Q: The target is a DUF3168 domain-containing protein from Pseudomonadota: MSAERSFHAALLAGLRAGLGAQVNAIVQGPSATAAAPYVELGELLAGDWSTKDAAGRELRSLVLIRDGSDVPDRAQALGDAAEAALSSLGPALGDWRLVSLVLIRRRLVRERPGWLVLLEHRARLLAG

The starting binder is a nanobody: QVQLVETGGGLVQAGGSLRLSCAASGNTSGIFIMGWYRQAPGKQRELVAAIFGDGYTMYADSVQGRFTISRDNAKNAVYLQMNSLTPEDTAVYFCNAYAYVGGSPYIGEAYWGQGTQVTVSS

Co-folded model of the target and the binder:
């Protein structure tokens, strides 16, 4: 399985384990889900991060957390839970080892109605 | 306030290409993400591609390798080059931007264009 697919699967599994009871859906790809609160995964951007001795990939991910409340408190709490869930990923992801997973940026956006928390992460994986 | 105008939609045969354009106007200096969402009939709006202020790009799994987002900072515009189109790509495509406006450096606002129809025939 590719690094991208392995990481994406781990991301979904981690979010479902950490947030599944608190949200109506956690979705990926072209099928968006209906009712807030929900979590959507954006596409992974991939680049080569190979060392001399091992194949490597660098991935950027976007996690979108949407909540329908008129105050941001639940969206922010879900953002905290998502960060915690992602911090526990790895290190073994099938044929890949998660070397690092770093939160690049967290943003809060007012969407009227509701709130969006954006989590941008960078992952680095090596084969083996 | 940010205003977004999409152009470039239309009808194309499967395997064809289209290039969407989105021009931003208004208080554009606070934009930190621009992107494209799409909504097919009976489905929720979904992320297609995004480009960040630092130039990183993101794509939905379903479009990876076929679509390319790019930005012209001088024109405050983003583009979506769509290649190898299939009927599953048929949707209204919306440009969006997330921006800090109104004096708050901590809370962004979402802005949406009116959408442009893309129809891919078999």
């Amino acid at each position: 399985m590719s690094a991208e697919r392995s990481f994406h699967a781990a991301l979904l599994a981690g979010l479902r384990a950490g947030l599944g009871a608190q949200v109506n859906a956690i979705v990926q790809g072209p099928s968006a889900t209906a009712a807030a609160p929900y979590v959507e995964l954006g596409e992974l951007l991939a680049g080569d991060w190979s060392t001399k001795d091992a194949a490597g990939r660098e991935l950027r991910s976007l996690v979108l957390i949407r909540d329908g409340s008129d105050v941001p408190d639940r969206a922010q709490a879900l953002g905290d839970a998502a960060e915690a869930a992602l911090s526990s990923l790895g290190p073994a992801l099938g044929d890949w080892r998660l070397v690092s997973l770093v939160l690049i940026r967290r943003r809060l956006v007012r969407e009227r109605p509701g709130w969006l928390v954006l989590l941008e992460h960078r992952a680095r994986l090596l084969a083996g | 306030q940010v205003q977004l105008v999409e152009t470039g939609g239309g009808l194309v045969q499967a395997g064809g290409s289209l290039r969407l354009s989105c021009a931003a106007s208004g208080n554009t200096s606070g934009i930190f993400i621009m992107g494209w969402y799409r909504q097919a009939p009976g489905k929720q709006r979904e992320l297609v591609a995004a480009i960040f202020g630092d130039g990183y790009t993101m794509y939905a799994d379903s479009v990876q390798g076929r679509f390319t987002i790019s930005r012209d900072n001088a024109k405050n515009a983003v583009y979506l080059q769509m290649n190898s189109l299939t009927p599953e790509d048929t949707a209204v495509y919306f440009c969006n931007a997330y921006a800090y406006v109104g004096g708050s450096p901590y809370i962004g606002e979402a802005y949406w264009g009116q959408g442009t129809q893309v129809t891919v025939s078999s």

Where do they meet?

A: Mostly on target strands, where hydrophobic L45, L62 and V109 lie among the arginines R60, R105, R107 and R110. The nanobody uses its CDR loops and part of its framework. Structures and outcomes here are all computed, not measured. Numbering is sequential along each chain, not an antibody scheme, and residues are the binder's unless assigned to the target.

Q: The starting binder is our template, the best design so far. What is the predicted binding consequence of G108L?

A: Decline, and a large one. G108 in CDR3 hydrogen-bonds backbone to backbone with target L108 and R110. With leucine, no reliable binding mode emerges, perhaps because such close pairing leaves little room for a side chain.

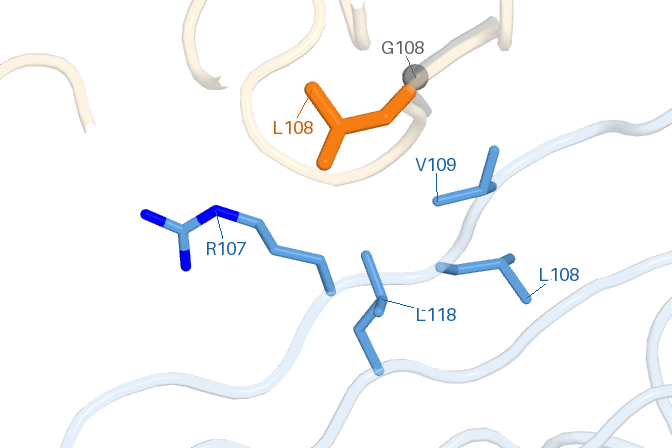
G108L near target R107, L108, V109 and L118, with the old side chain gray, the new one orange and target residues blue. Throughout, dashed lines are the polar contacts of just the one model drawn; the discussion ignores those that don't recur across predictions.

Q: Are Y59F, Y100K and E109Q together expected to enhance or reduce affinity?

A: They are expected to reduce it. Y59 in CDR2 grazes target E43 and L45. In CDR3, Y100 grazes target R107, and E109 forms salt bridges with target R110 and R112. The variant's placement is uncertain, but losing an acid and adding a lysine plausibly suits these arginines poorly.

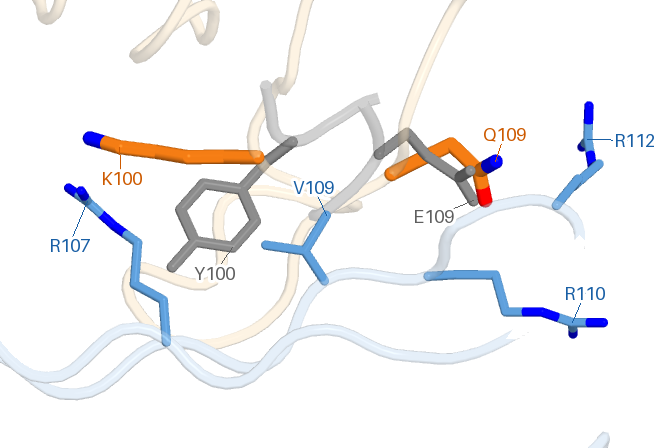
E109Q and Y100K with target R107, V109, R110 and R112.

Q: Good or bad for predicted binding: Y98I?

A: Very bad. Y98 in CDR3 rests against target V109 and L116, and the variant has no convincing docked position. The shorter, branched isoleucine may not replace the ring's broad surface.

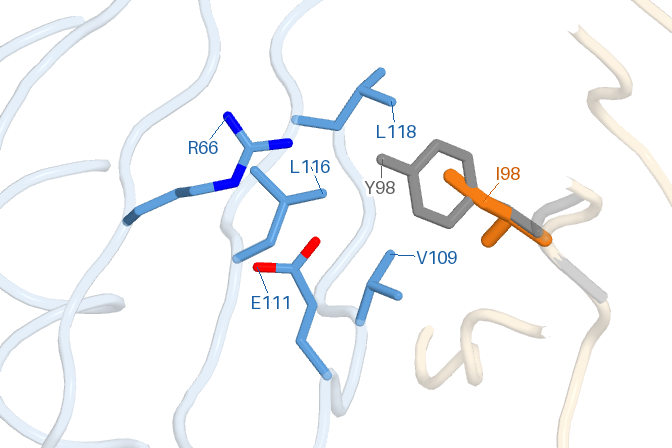
Y98I with target R66, V109, L116 and L118.

Q: Do Y59I, Y100D and P105D leave predicted binding unchanged?

A: No, it goes up, and this becomes the template. In CDR3, D100 turns a glancing contact with target R107 into a salt bridge, while D105 pairs with target R105, where proline had no lasting partner. The binder shifts, and position 59 brushes target P30 instead of E43 and L45. Charge complementarity is a likely reason, though no mutation is isolated.

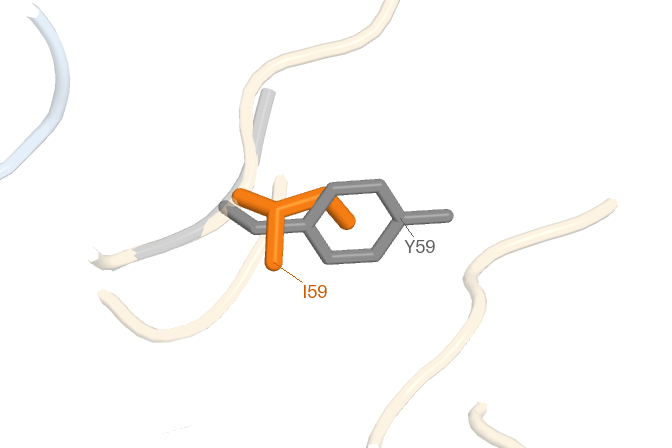
Y59I, with the old binder laid onto the new pose.

Q: What is predicted for binding with F32T, Y106F and I107H?

A: Decline, a steep one. F32 in CDR1 lies against target R107, V109 and L118. In CDR3, Y106 pairs its backbone with target L108, which I107 also touches. The variant cannot be placed reliably. Lost hydrophobic packing could explain that, but this step cannot apportion blame.

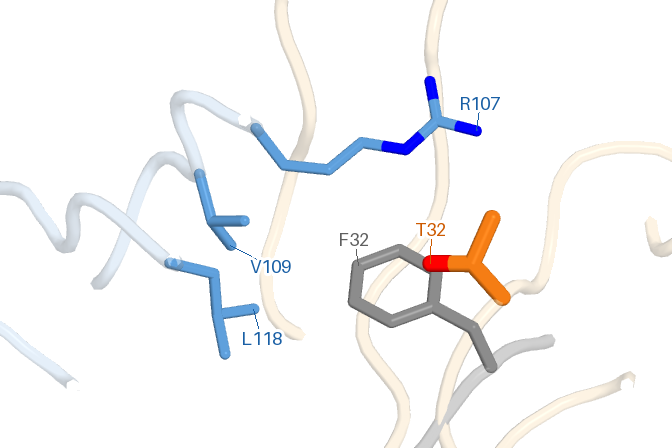
F32T with target R107, V109 and L118.

Q: Is G108K expected to be affinity-enhancing or affinity-reducing?

A: Expected to be strongly reducing. Glycine's backbone bonds to target L108 and R110 give way to an uncertain complex. Since leucine and lysine both fare badly, glycine's small size or backbone flexibility probably matters.

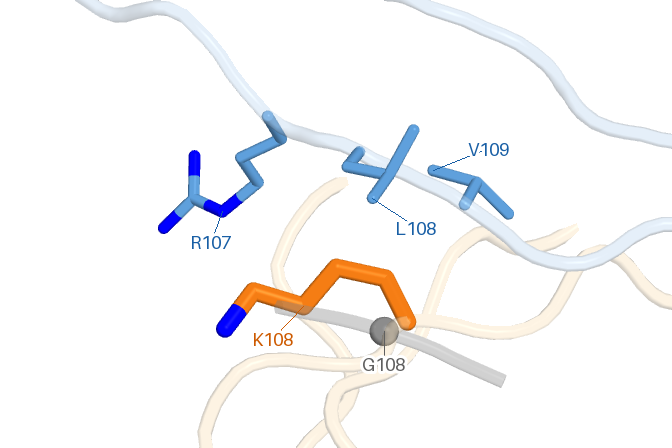
G108K with target R107, L108 and V109.

Q: Good or bad for modelled binding: M58G?

A: Very good, and it joins the template. M58 in CDR2 packs against target P30, G42, L62 and L64, whereas glycine only skims target L44 and L45. The binder shifts, bringing F32 onto target R105 and I33 onto target L62, while Y37 loses its hydrogen bond to target R66. Removing bulk may let the whole face settle better.

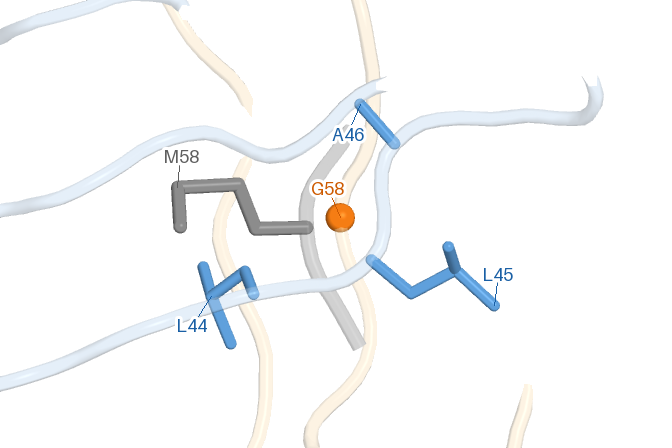
M58G with target L44, L45 and A46, the old binder laid onto the new pose.

Q: Do G58A, D100E and G108A leave computed binding unchanged?

A: No, it drops sharply. In the template, G58 skims target L44 and L45, D100 bridges to target R107, and G108 bonds to target L108's backbone. The new contacts cannot be trusted. Each mutation adds just one carbon, suggesting a tight fit at one or more of these positions.

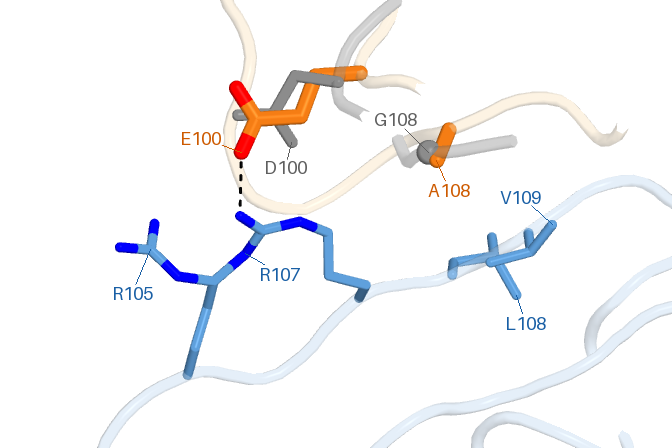
G108A and D100E with target R105, R107, L108 and V109.

Q: What is the predicted binding consequence of G30N, Y56G and S104T?

A: Improvement, and all three enter the template. Y56G removes a CDR2 ring from target R60, leaving no steady contact. Positions 30 in CDR1 and 104 in CDR3 have none before or after. Framework Q44 gains packing against target S31, but the contacts do not clearly explain the result.

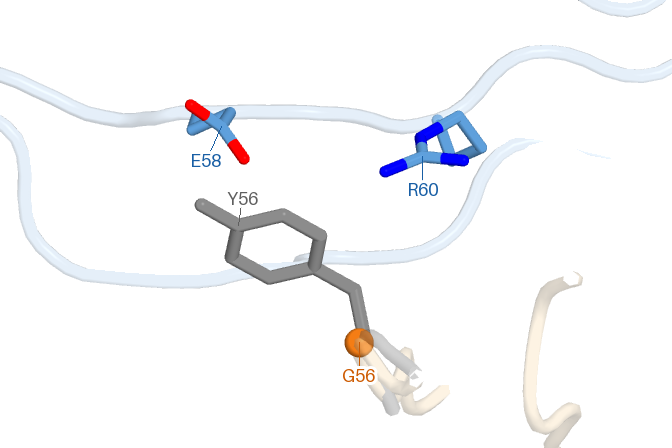
Y56G with target E58 and R60.

Q: Are F52Y, I59F and D100L expected to enhance or reduce affinity?

A: They are expected to reduce it greatly. The binder docks differently. Position 52 in CDR2 leaves target L44, R60 and E120 for L62, and position 59 loses its backbone bond to target L45. L100 still touches target R107 but cannot form a salt bridge. Any of these changes could contribute.

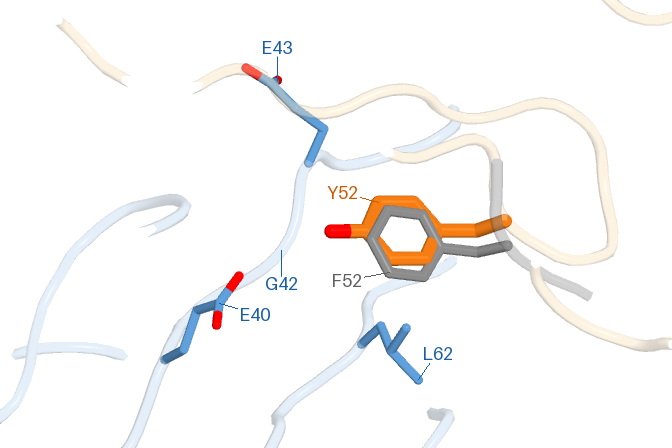
F52Y with target E40, G42, E43 and L62, the old binder laid onto the new pose.

Q: Good or bad for predicted binding: A50D, D54E and G58M?

A: Very bad. In a different docking arrangement, position 50 in CDR2 loses its light touch on target L44. E54 keeps aspartate's salt bridge to target R60 but approaches the like charge of target E120. Where glycine skimmed target L44 to A46, methionine meets target G29, P30, E40 and G42. Restored bulk and misplaced charge may both cost something.

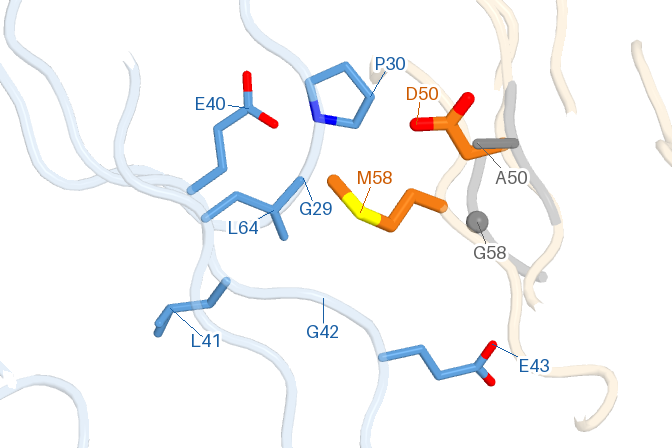
G58M and A50D with target G29, P30, E40 and G42, the old binder laid onto the new pose.

Q: Do I59Y, Y98I and D105P leave predicted binding unchanged?

A: No, it goes down. Position 59 keeps its backbone bond to target L45, but position 98 moves from target L118 to V109. Proline, which lacks an amide hydrogen and constrains the loop, loses D105's backbone hydrogen bond to target R107. The earlier Y98I step makes that mutation a suspect, without clearing the others.

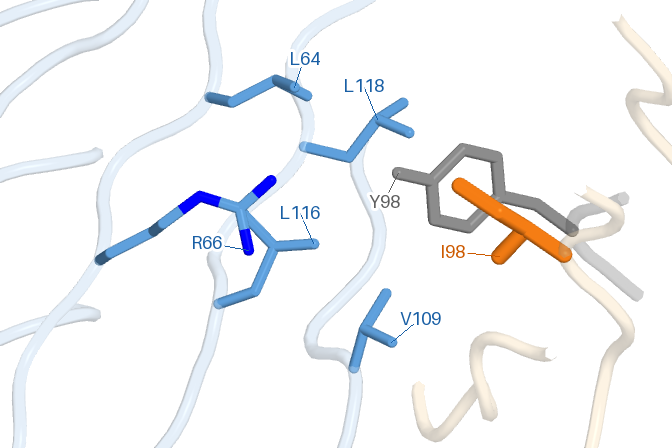
Y98I with target L64, R66, V109, L116 and L118.

Q: What is predicted for binding with G58M, I59Y and D105G?

A: Decline, by a wide margin. Methionine replaces glycine's light contacts with packing against target G42, L44 and L62. Position 59's backbone switches from target L45 to E43, and T57 takes its place. G105 keeps the backbone bond to target R107. Methionine may be pushing CDR2 out of register, since Y59 keeps the pairing in the previous step.

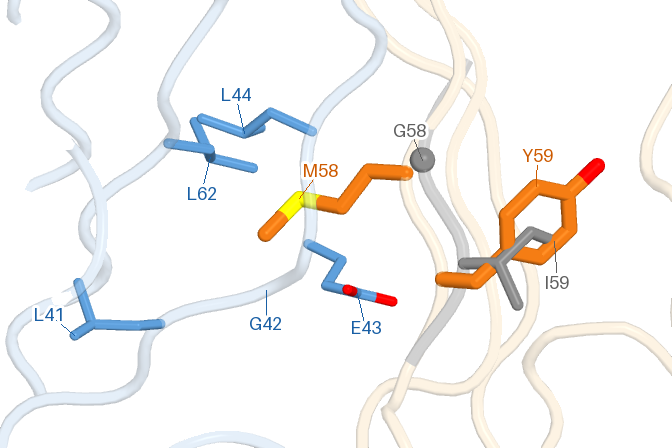
G58M and I59Y with target G42, E43, L44 and L62, the old binder laid onto the new pose.

Q: Is Y106W expected to be affinity-enhancing or affinity-reducing?

A: Expected to be neither, so the template keeps tyrosine. Both residues pair their backbone with target L108, although I107 stops packing there in the variant. A backbone contact plausibly tolerates exchanging one aromatic side chain for another.

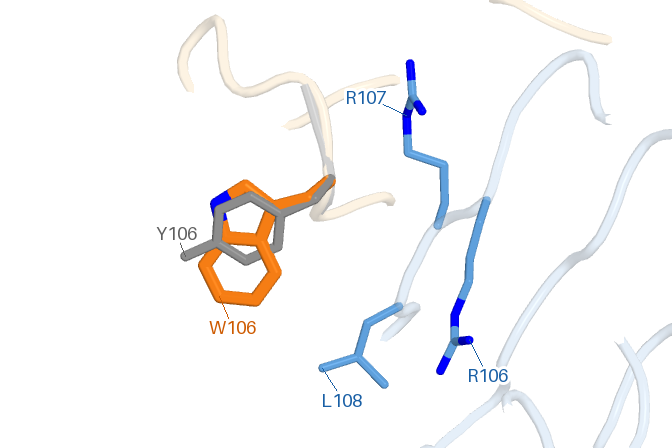
Y106W with target R106, R107 and L108.

Q: Good or bad for modelled binding: F52E?

A: Very bad. F52 lies against target L44, R60 and E120. Glutamate still touches target L44 and gains a salt bridge with target R60, but sits near the negative target E120. The binder shifts, and framework L47 leaves target G42 and L44. Repulsion and the missing ring probably outweigh the new bridge.

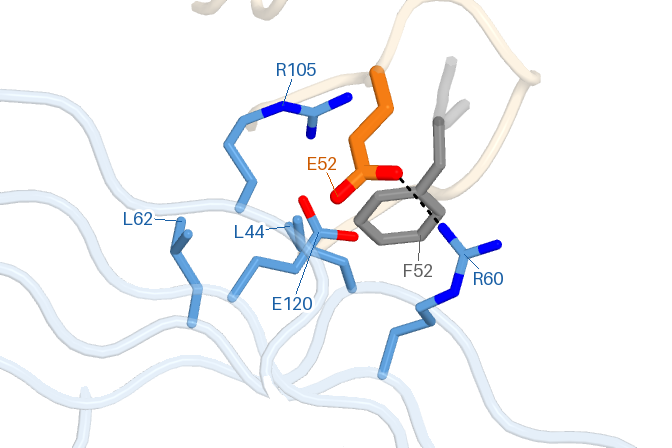
F52E with target L44, R60, L62 and E120.

Q: Which design comes out best overall?

A: The one carrying G30N, Y56G, M58G, Y59I, Y100D, S104T and P105D. Its interface is confidently modelled, and it is predicted to bind far better than the start: QVQLVETGGGLVQAGGSLRLSCAASGNTSNIFIMGWYRQAPGKQRELVAAIFGDGGTGIADSVQGRFTISRDNAKNAVYLQMNSLTPEDTAVYFCNAYADVGGTDYIGEAYWGQGTQVTVSS

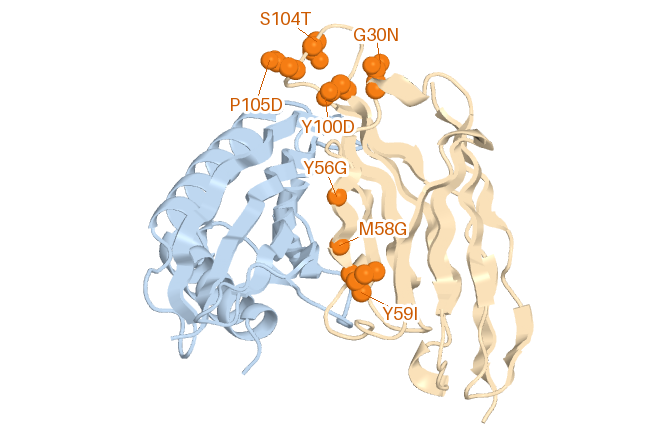
The final complex, with the target pale blue, the binder pale orange and side chains that differ from the start as orange spheres.

Q: What does this target want from a binder?

A: The predictions favor close backbone pairing with its strands: I59 with target L45, and Y106 and G108 with target L108. Glycine is preferred at 58 and 108, each supported by single mutations, while 106 accepts tyrosine or tryptophan.

They also favor aromatic packing, with F52 against target L44 and R60, and Y98 and probably F32 against target L118. Aspartates at 54, 100 and 105 appear to suit target R60 and R107, though that evidence comes from combined mutations. They argue against bulk at 58 or 108, against losing the rings at 52 or 98, and against adding an acid near target E120, even when it gains a salt bridge.